# Editing a nanobody against barrier-to-autointegration factor

Target, barrier-to-autointegration factor from Bdelloidea (possibly one domain): MSSTTSQKFRDFTSEPLKDKQLNEVPGLGPKLASNLEQSGITKAYELLGIYLTLLKNKEYFELWIRDNAGANRHQAKQCADSIDAFCSQFL

Starting nanobody, numbered sequentially along the chain: QVQLQESGGGLVQPGGSLRLSCIASGRGADVANHGWFRQVPGKERTFVSGISEENDLTYYVNSVKGRFTISRDRAKNTVYLQMNSLKPEDTAVYYCAALDLRTVKLYWGQGTQVTVSS

Computed backbone of the complex, before any changes:
């Protein structure tokens, strides 16, 4: 769609990551964030670490999010796109 | 900076098992995500498995799920890849990787050959 994407996406991709929680990542609502928290992931920077360890492979990261958070394809894509956009802006 | 040394590769029959080891040393080795990658001659290096610094959360490429297990012994600064039910298509040079989370730098080991043939 357009540069008028969600406020959540704009917020996430326009500022430093710091200690942002999982529910601040686009595509990760309360249920998906809770699923990841049960696995010990509580912060957005941990997802960034996984993405970077996957050498920014969005497909692998999307599959990982679907498997480990129970995300559907749209949610996984939103999450991957926002992490990748953050990397492009700040890394 | 992180230095990585792999070992445990070799020749094995289909259905067999191998355990790869990766000893990490140097500044940043204890605050790092780790991964295993593999490369077949003439092709790009591809992801196999990873383990996160936070809570040792593991992740795998689909083709190895249920057969390979990544683990870590923090006291020895060593990451392992237990490879079971090996197939000829697992034949590759296996590389250990570390992402230093503080500097966002990626380090590689020298590689260890794994050959699966009958």
């Amino acid at each position: 769609m357009s540069s008028t994407t969600s406020q959540k996406f704009r917020d996430f991709t326009s500022e430093p990551l710091k200690d942002k929680q999982l529910n601040e990542v686009p595509g990760l609502g309360p249920k998906l964030a809770s699923n990841l928290e049960q696995s010990g992931i509580t912060k957005a920077y941990e997802l960034l670490g996984i993405y970077l360890t996957l050498l920014k492979n969005k497909e692998y990261f999307e599959l990982w999010i679907r498997d480990n958070a129970g995300a559907n394809r749209h949610q996984a894509k939103q999450c991957a796109d926002s992490i990748d956009a953050f990397c492009s802006q700040f890394l | 900076q992180v230095q990585l040394q792999e070992s445990g590769g070799g020749l094995v029959q289909p259905g067999g098992s191998l355990r790869l080891s990766c000893i990490a040393s140097g500044r940043g080795a204890d605050v790092a995500n780790h991964g295993w990658f593999r490369q077949v001659p003439g092709k790009e290096r591809t992801f196999v498995s990873g383990i996160s610094e936070e809570n040792d959360l593991t992740y795998y490429v689909n083709s190895v799920k249920g057969r390979f297990t990544i683990s870590r012994d923090r006291a020895k600064n060593t990451v392992y890849l237990q490879m079971n039910s090996l197939k000829p298509e697992d034949t590759a040079v296996y590389y250990c990787a570390a992402l230093d989370l503080r500097t966002v730098k990626l380090y590689w080991g020298q590689g260890t050959q794994v050959t699966v043939s009958s």

All structures and outcomes here are model predictions, unverified by experiment.

## Candidate 1

E54R + R102D + V104L ranked worse than the starting design, the first incumbent. In CDR2, E54 had lain against the target's like-charged E46, while CDR3's R102 and V104 made little or no contact. Arginine should suit an acidic neighbor, but the candidate had no reliable pose, leaving the setback unexplained.

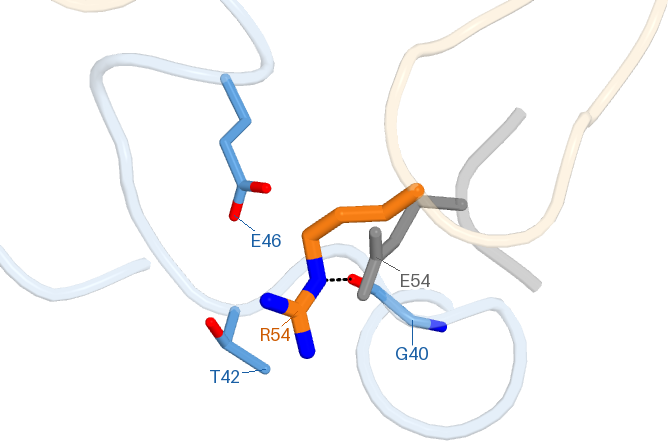
E54R near target G40, T42 and E46, with the old side chain gray, the new one orange and target residues blue. Throughout, dashed lines are the polar contacts of just the one model drawn; only those that persist from model to model count as bonds in the text.

## Candidate 2

L57M + Y59W + L99Y + L106Y came out far behind in the prediction. CDR2's L57 and Y59 had covered the target's hydrophobic I41, I50, L54 and W64, and CDR3's L99 had rested on target G49 and L52. The model could not place the candidate confidently; three larger aromatics may have crowded the interface.

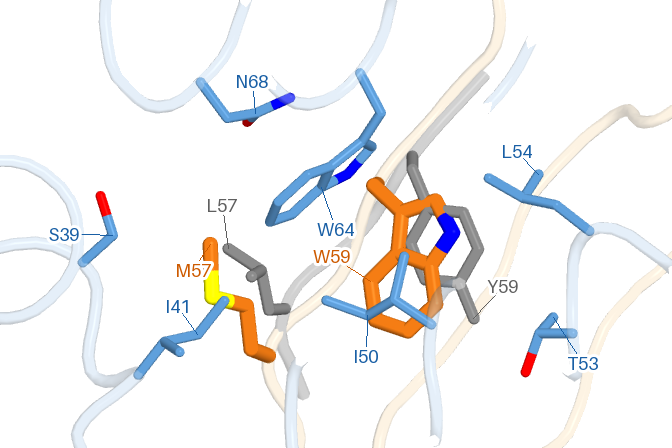
Y59W and L57M beside target I41, I50, L54 and W64.

## Candidate 3

H34L + Y59M was computed to be strongly unfavorable, with no dependable pose. CDR1's H34 had only grazed target T53, whereas Y59 had been well packed. A flexible methionine may have filled the ring's place poorly, though neither edit was tested alone.

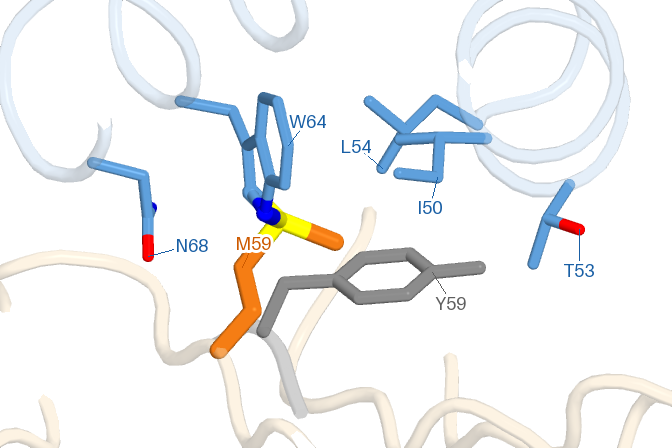
Y59M near target I50, L54 and W64.

## Candidate 4

H34I + L57G + Y59R + V104A ranked far worse, and its placement was uncertain. Glycine removed the side chain that had met target I41 and W64, and arginine put a charge at a position facing nonpolar residues. Either could have undermined CDR2's packing.

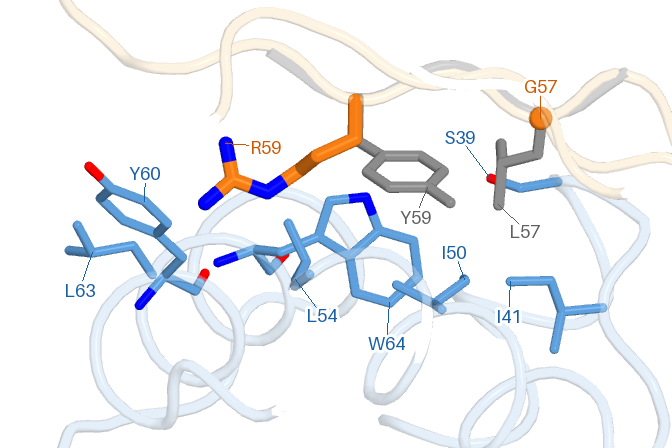
L57G and Y59R, overlaid on the earlier pose, near target I41, I50 and W64.

## Candidate 5

With L57W + L99M, predicted affinity decreased sharply. Both leucines had been packed against the target, L57 on I41 and W64, and L99 on G49 and L52. No convincing pose emerged with their replacements, suggesting that hydrophobicity without the matching shape was insufficient.

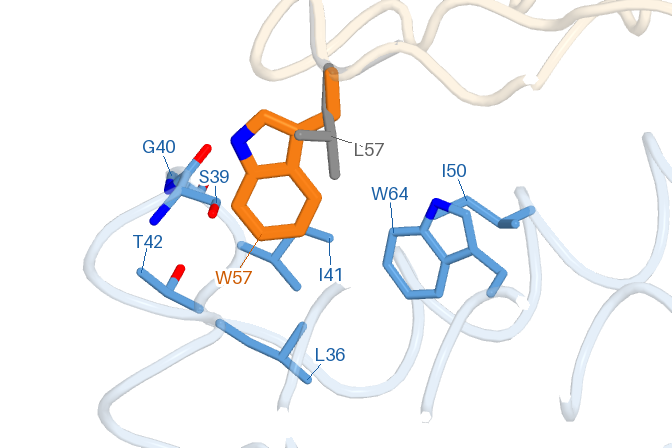
L57W, overlaid on the earlier pose, beside target I41 and W64.

## Candidate 6

Y59L + L101K was expected to hurt. Leucine offered less surface to the patch Y59 had covered, and lysine added charge where CDR3's L101 had brushed target G49. Without a trustworthy pose, the cause remained open.

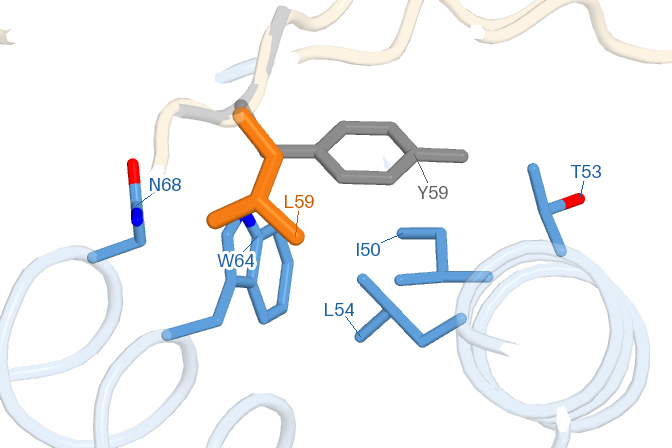
Y59L, overlaid on the earlier pose, near target I50, L54 and W64.

## Candidate 7

E54R + V104L + K105E came out ahead in the prediction and became the incumbent. R54 replaced the like-charge pairing with a salt bridge to target E46 and hydrogen-bonded to target T42. The longer L104 packed against target L52, which valine had hardly reached. Position 105, in CDR3, made no lasting contact before or after.

Charge complementarity and fuller packing plausibly helped. Yet candidate 1 shared both of those edits, with R102D instead of K105E, and the contacts do not explain the difference.

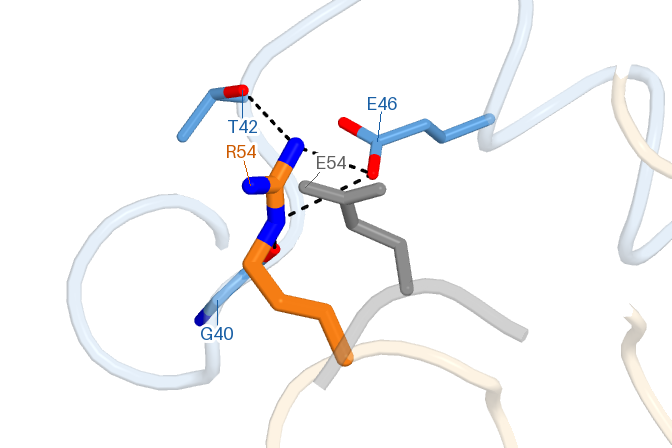
E54R beside target G40, T42 and E46.

## Candidate 8

L57V + Y59S + L104I + L106M ranked worse than the new incumbent. V57 moved from target W64 to G40 and I41, while the small S59 lost target I50 and only skimmed W64. In CDR3, I104 kept target L52 and M106 made only glancing contacts. Uncovering W64 was a likely cost.

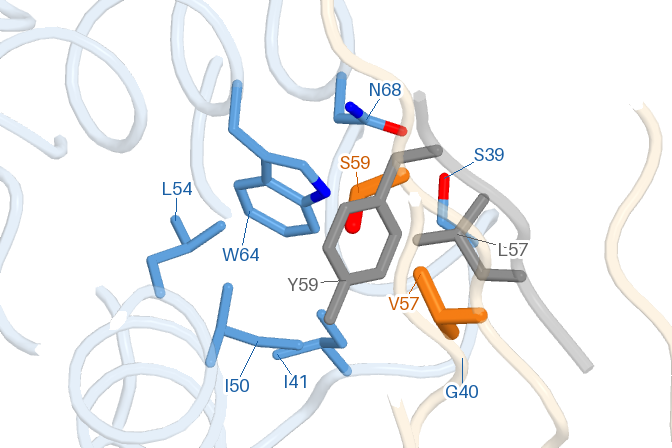
L57V and Y59S near target G40, I41, I50 and W64.

## Candidate 9

N33I + R54H was computed to be highly unfavorable and gave no reliable pose. Histidine, shorter and mostly neutral, was unlikely to preserve R54's salt bridge to target E46. In CDR1, isoleucine removed the amide that had hydrogen-bonded to the backbone of target G49 in the starting design.

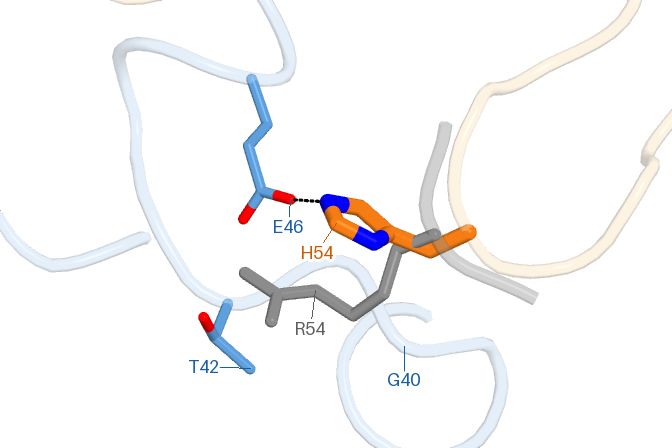
R54H near target G40, T42 and E46.

## Candidate 10

L101F + L106F fell far behind in the prediction. These CDR3 leucines had made only light contact, L101 with target Y45 and G49, and L106 with target L55. The rings yielded no confident pose, so light contact may not have meant spare room.

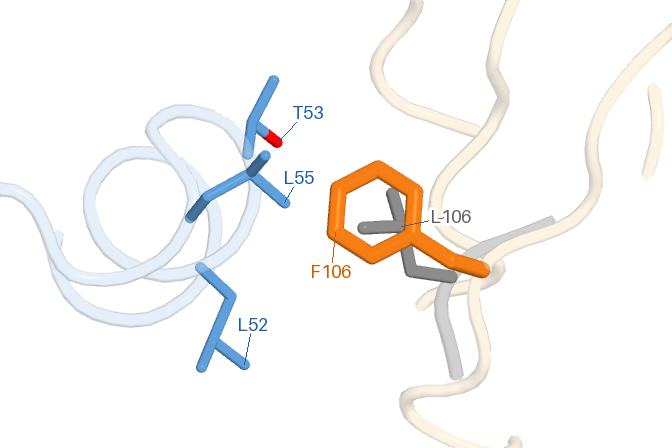
L106F near target L52, T53 and L55.

## Candidate 11

Predicted affinity dropped steeply with N33G + Y59H + L99G, and the model settled on no pose. The glycines removed side chains facing the target helix around G49, while histidine offered I50 and W64 a smaller, more polar ring. Together they probably surrendered too much packing.

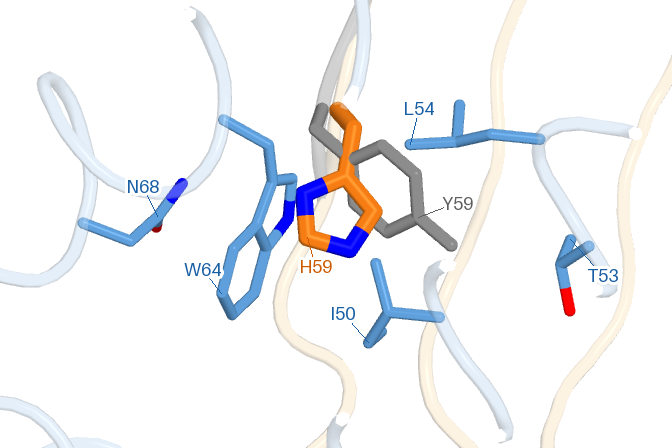
Y59H, overlaid on the earlier pose, near target I50 and W64.

## Candidate 12

R54Q + Y59D ranked far worse, again without a dependable pose. Glutamine could not form a salt bridge with target E46, and aspartate brought a charge to the target's I50 and W64. Burying a carboxylate there would probably be costly.

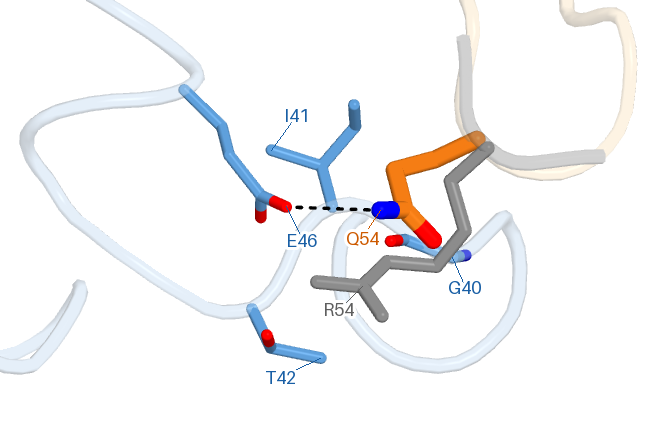
R54Q near target G40, T42 and E46.

## Candidate 13

Y59R + L101I + L104Y + L106V was expected to hurt badly. Arginine again replaced the ring on target I50 and W64, and a bulkier tyrosine replaced the leucine fitted against target L52. The pose was too uncertain to separate these effects from those of the peripheral CDR3 edits.

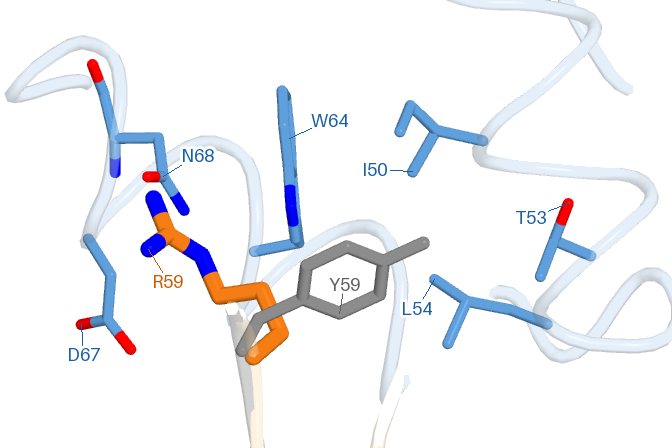
Y59R, overlaid on the earlier pose, near target I50, W64 and D67.

## Candidate 14

A29S + N33D + L101S came out far behind in the prediction, with no credible placement. CDR1's A29 had made no stable contact, and N33 and L101 had lain lightly against target G49. Aspartate cannot normally donate a hydrogen bond as asparagine does, which may have mattered, but the old contacts explained little.

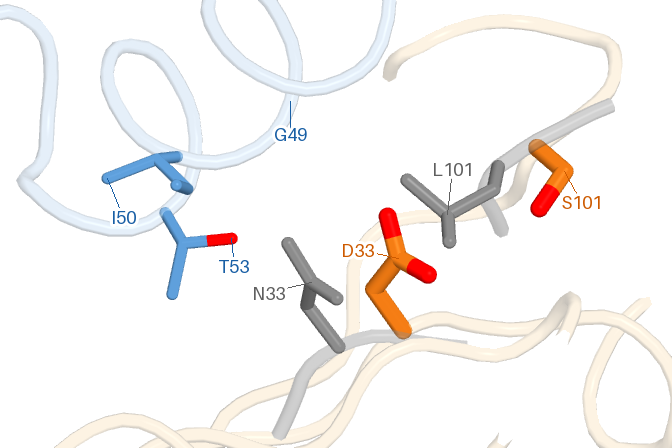
N33D and L101S near target G49, I50 and T53.

## Candidate 15

H34T + N55Q + Y59I ranked about level with the incumbent, which was retained. The pose shifted. In CDR2, the longer Q55 packed on target G40 and I41 and hydrogen-bonded to E46, where asparagine had only brushed G40. I59 kept target W64 but exchanged I50 for L54 and L63, while T34 still grazed target T53.

Elsewhere, N33 settled onto target T53 and R54 lost its hydrogen bond to T42. Gains and losses seemed to cancel, and a ring at position 59 was not essential in this setting.

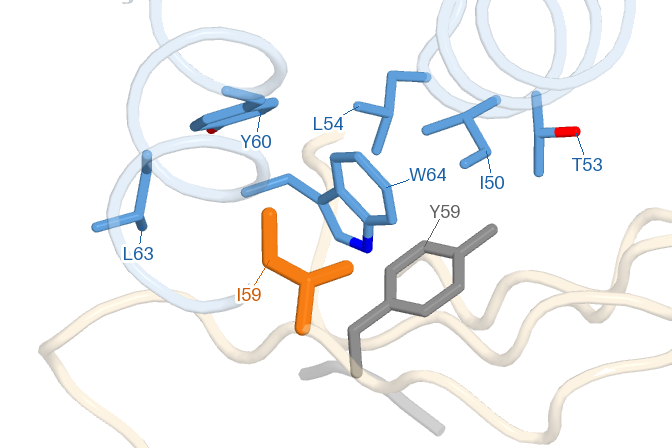
Y59I among target I50, L54, L63 and W64.

## Candidate 16

V31I + H34V + S52I + R102D increased predicted affinity and became the incumbent. In CDR2, S52 had scarcely reached target I50, whereas isoleucine packed on both I41 and I50, placing a nonpolar side chain against a nonpolar patch. I31, V34 and D102 made no persistent contact.

The unedited CDR1 residues also packed more closely, A32 on target Y45 and N33 on G49 and T53. S52I offered the most direct explanation, but it was not isolated.

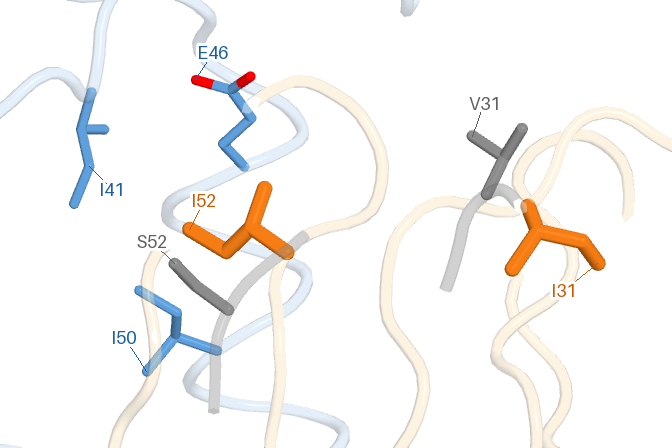
S52I and V31I with target I41, E46 and I50.

## Candidate 17

A32M + E53L was computed to be favorable and was carried forward. CDR1's M32 kept alanine's contact with target Y45 and extended to G49, where the absence of a side chain leaves the helix accessible. Position 53 in CDR2 stayed off the target, so any contribution was probably indirect.

L99 gained packing on target T53, while N33 lost its hydrogen bond to the G49 backbone and L104 lost target L17. The added packing may have outweighed these losses.

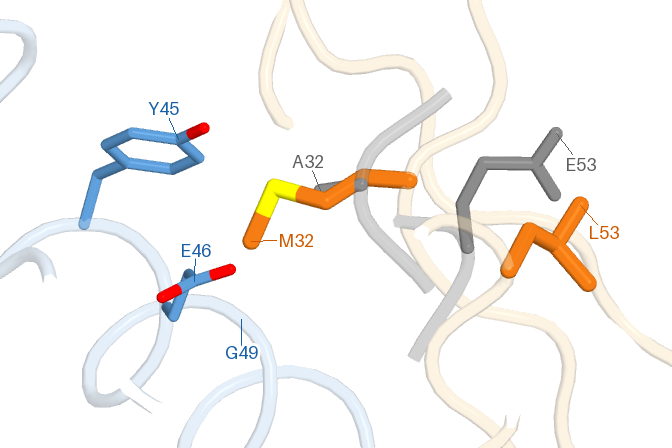
A32M and E53L with target Y45, E46 and G49.

## The final design

Candidate 17 was the overall best, ranking far better than the start with a confidently predicted interface. It carried V31I + A32M + H34V + S52I + E53L + E54R + R102D + V104L + K105E.

Final sequence: QVQLQESGGGLVQPGGSLRLSCIASGRGADIMNVGWFRQVPGKERTFVSGIILRNDLTYYVNSVKGRFTISRDRAKNTVYLQMNSLKPEDTAVYYCAALDLDTLELYWGQGTQVTVSS

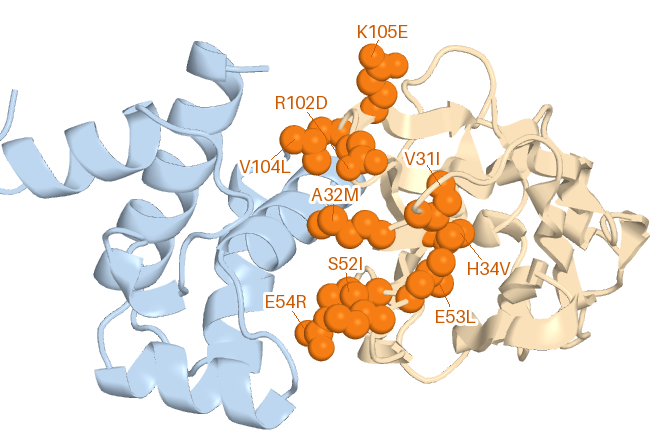
The final complex, with the target pale blue, the binder pale orange and side chains differing from the start as orange spheres.

## What the target wants

The predictions favor nonpolar coverage of the target helix from Y45 to L55. Binder M32 and L101 met Y45, N33 and L99 covered G49 and T53, and L104 met L52 and L91. In CDR2, I52 covered target I50, L57 lay on S39 and I41, and Y59 packed on I50, T53 and L54 while hydrogen-bonding to T53. Framework F37, F47, V61 and W108, never edited, added packing on target T53, L54, L55 and Y60.

Around this patch, the predictions favor positive side chains facing the target's acids: R54 with E46, and framework K65 with D67. R54 and N55 also hydrogen-bonded to the backbone of target G40.

They favor keeping N33, L57, L99 and a sizable, largely hydrophobic residue at 59, where only the isoleucine-containing candidate matched its incumbent. They argue against charged or small residues at 59, glycine at packed positions and added aromatic bulk at 57 or in CDR3. Because every candidate combined edits, these preferences remain inferences.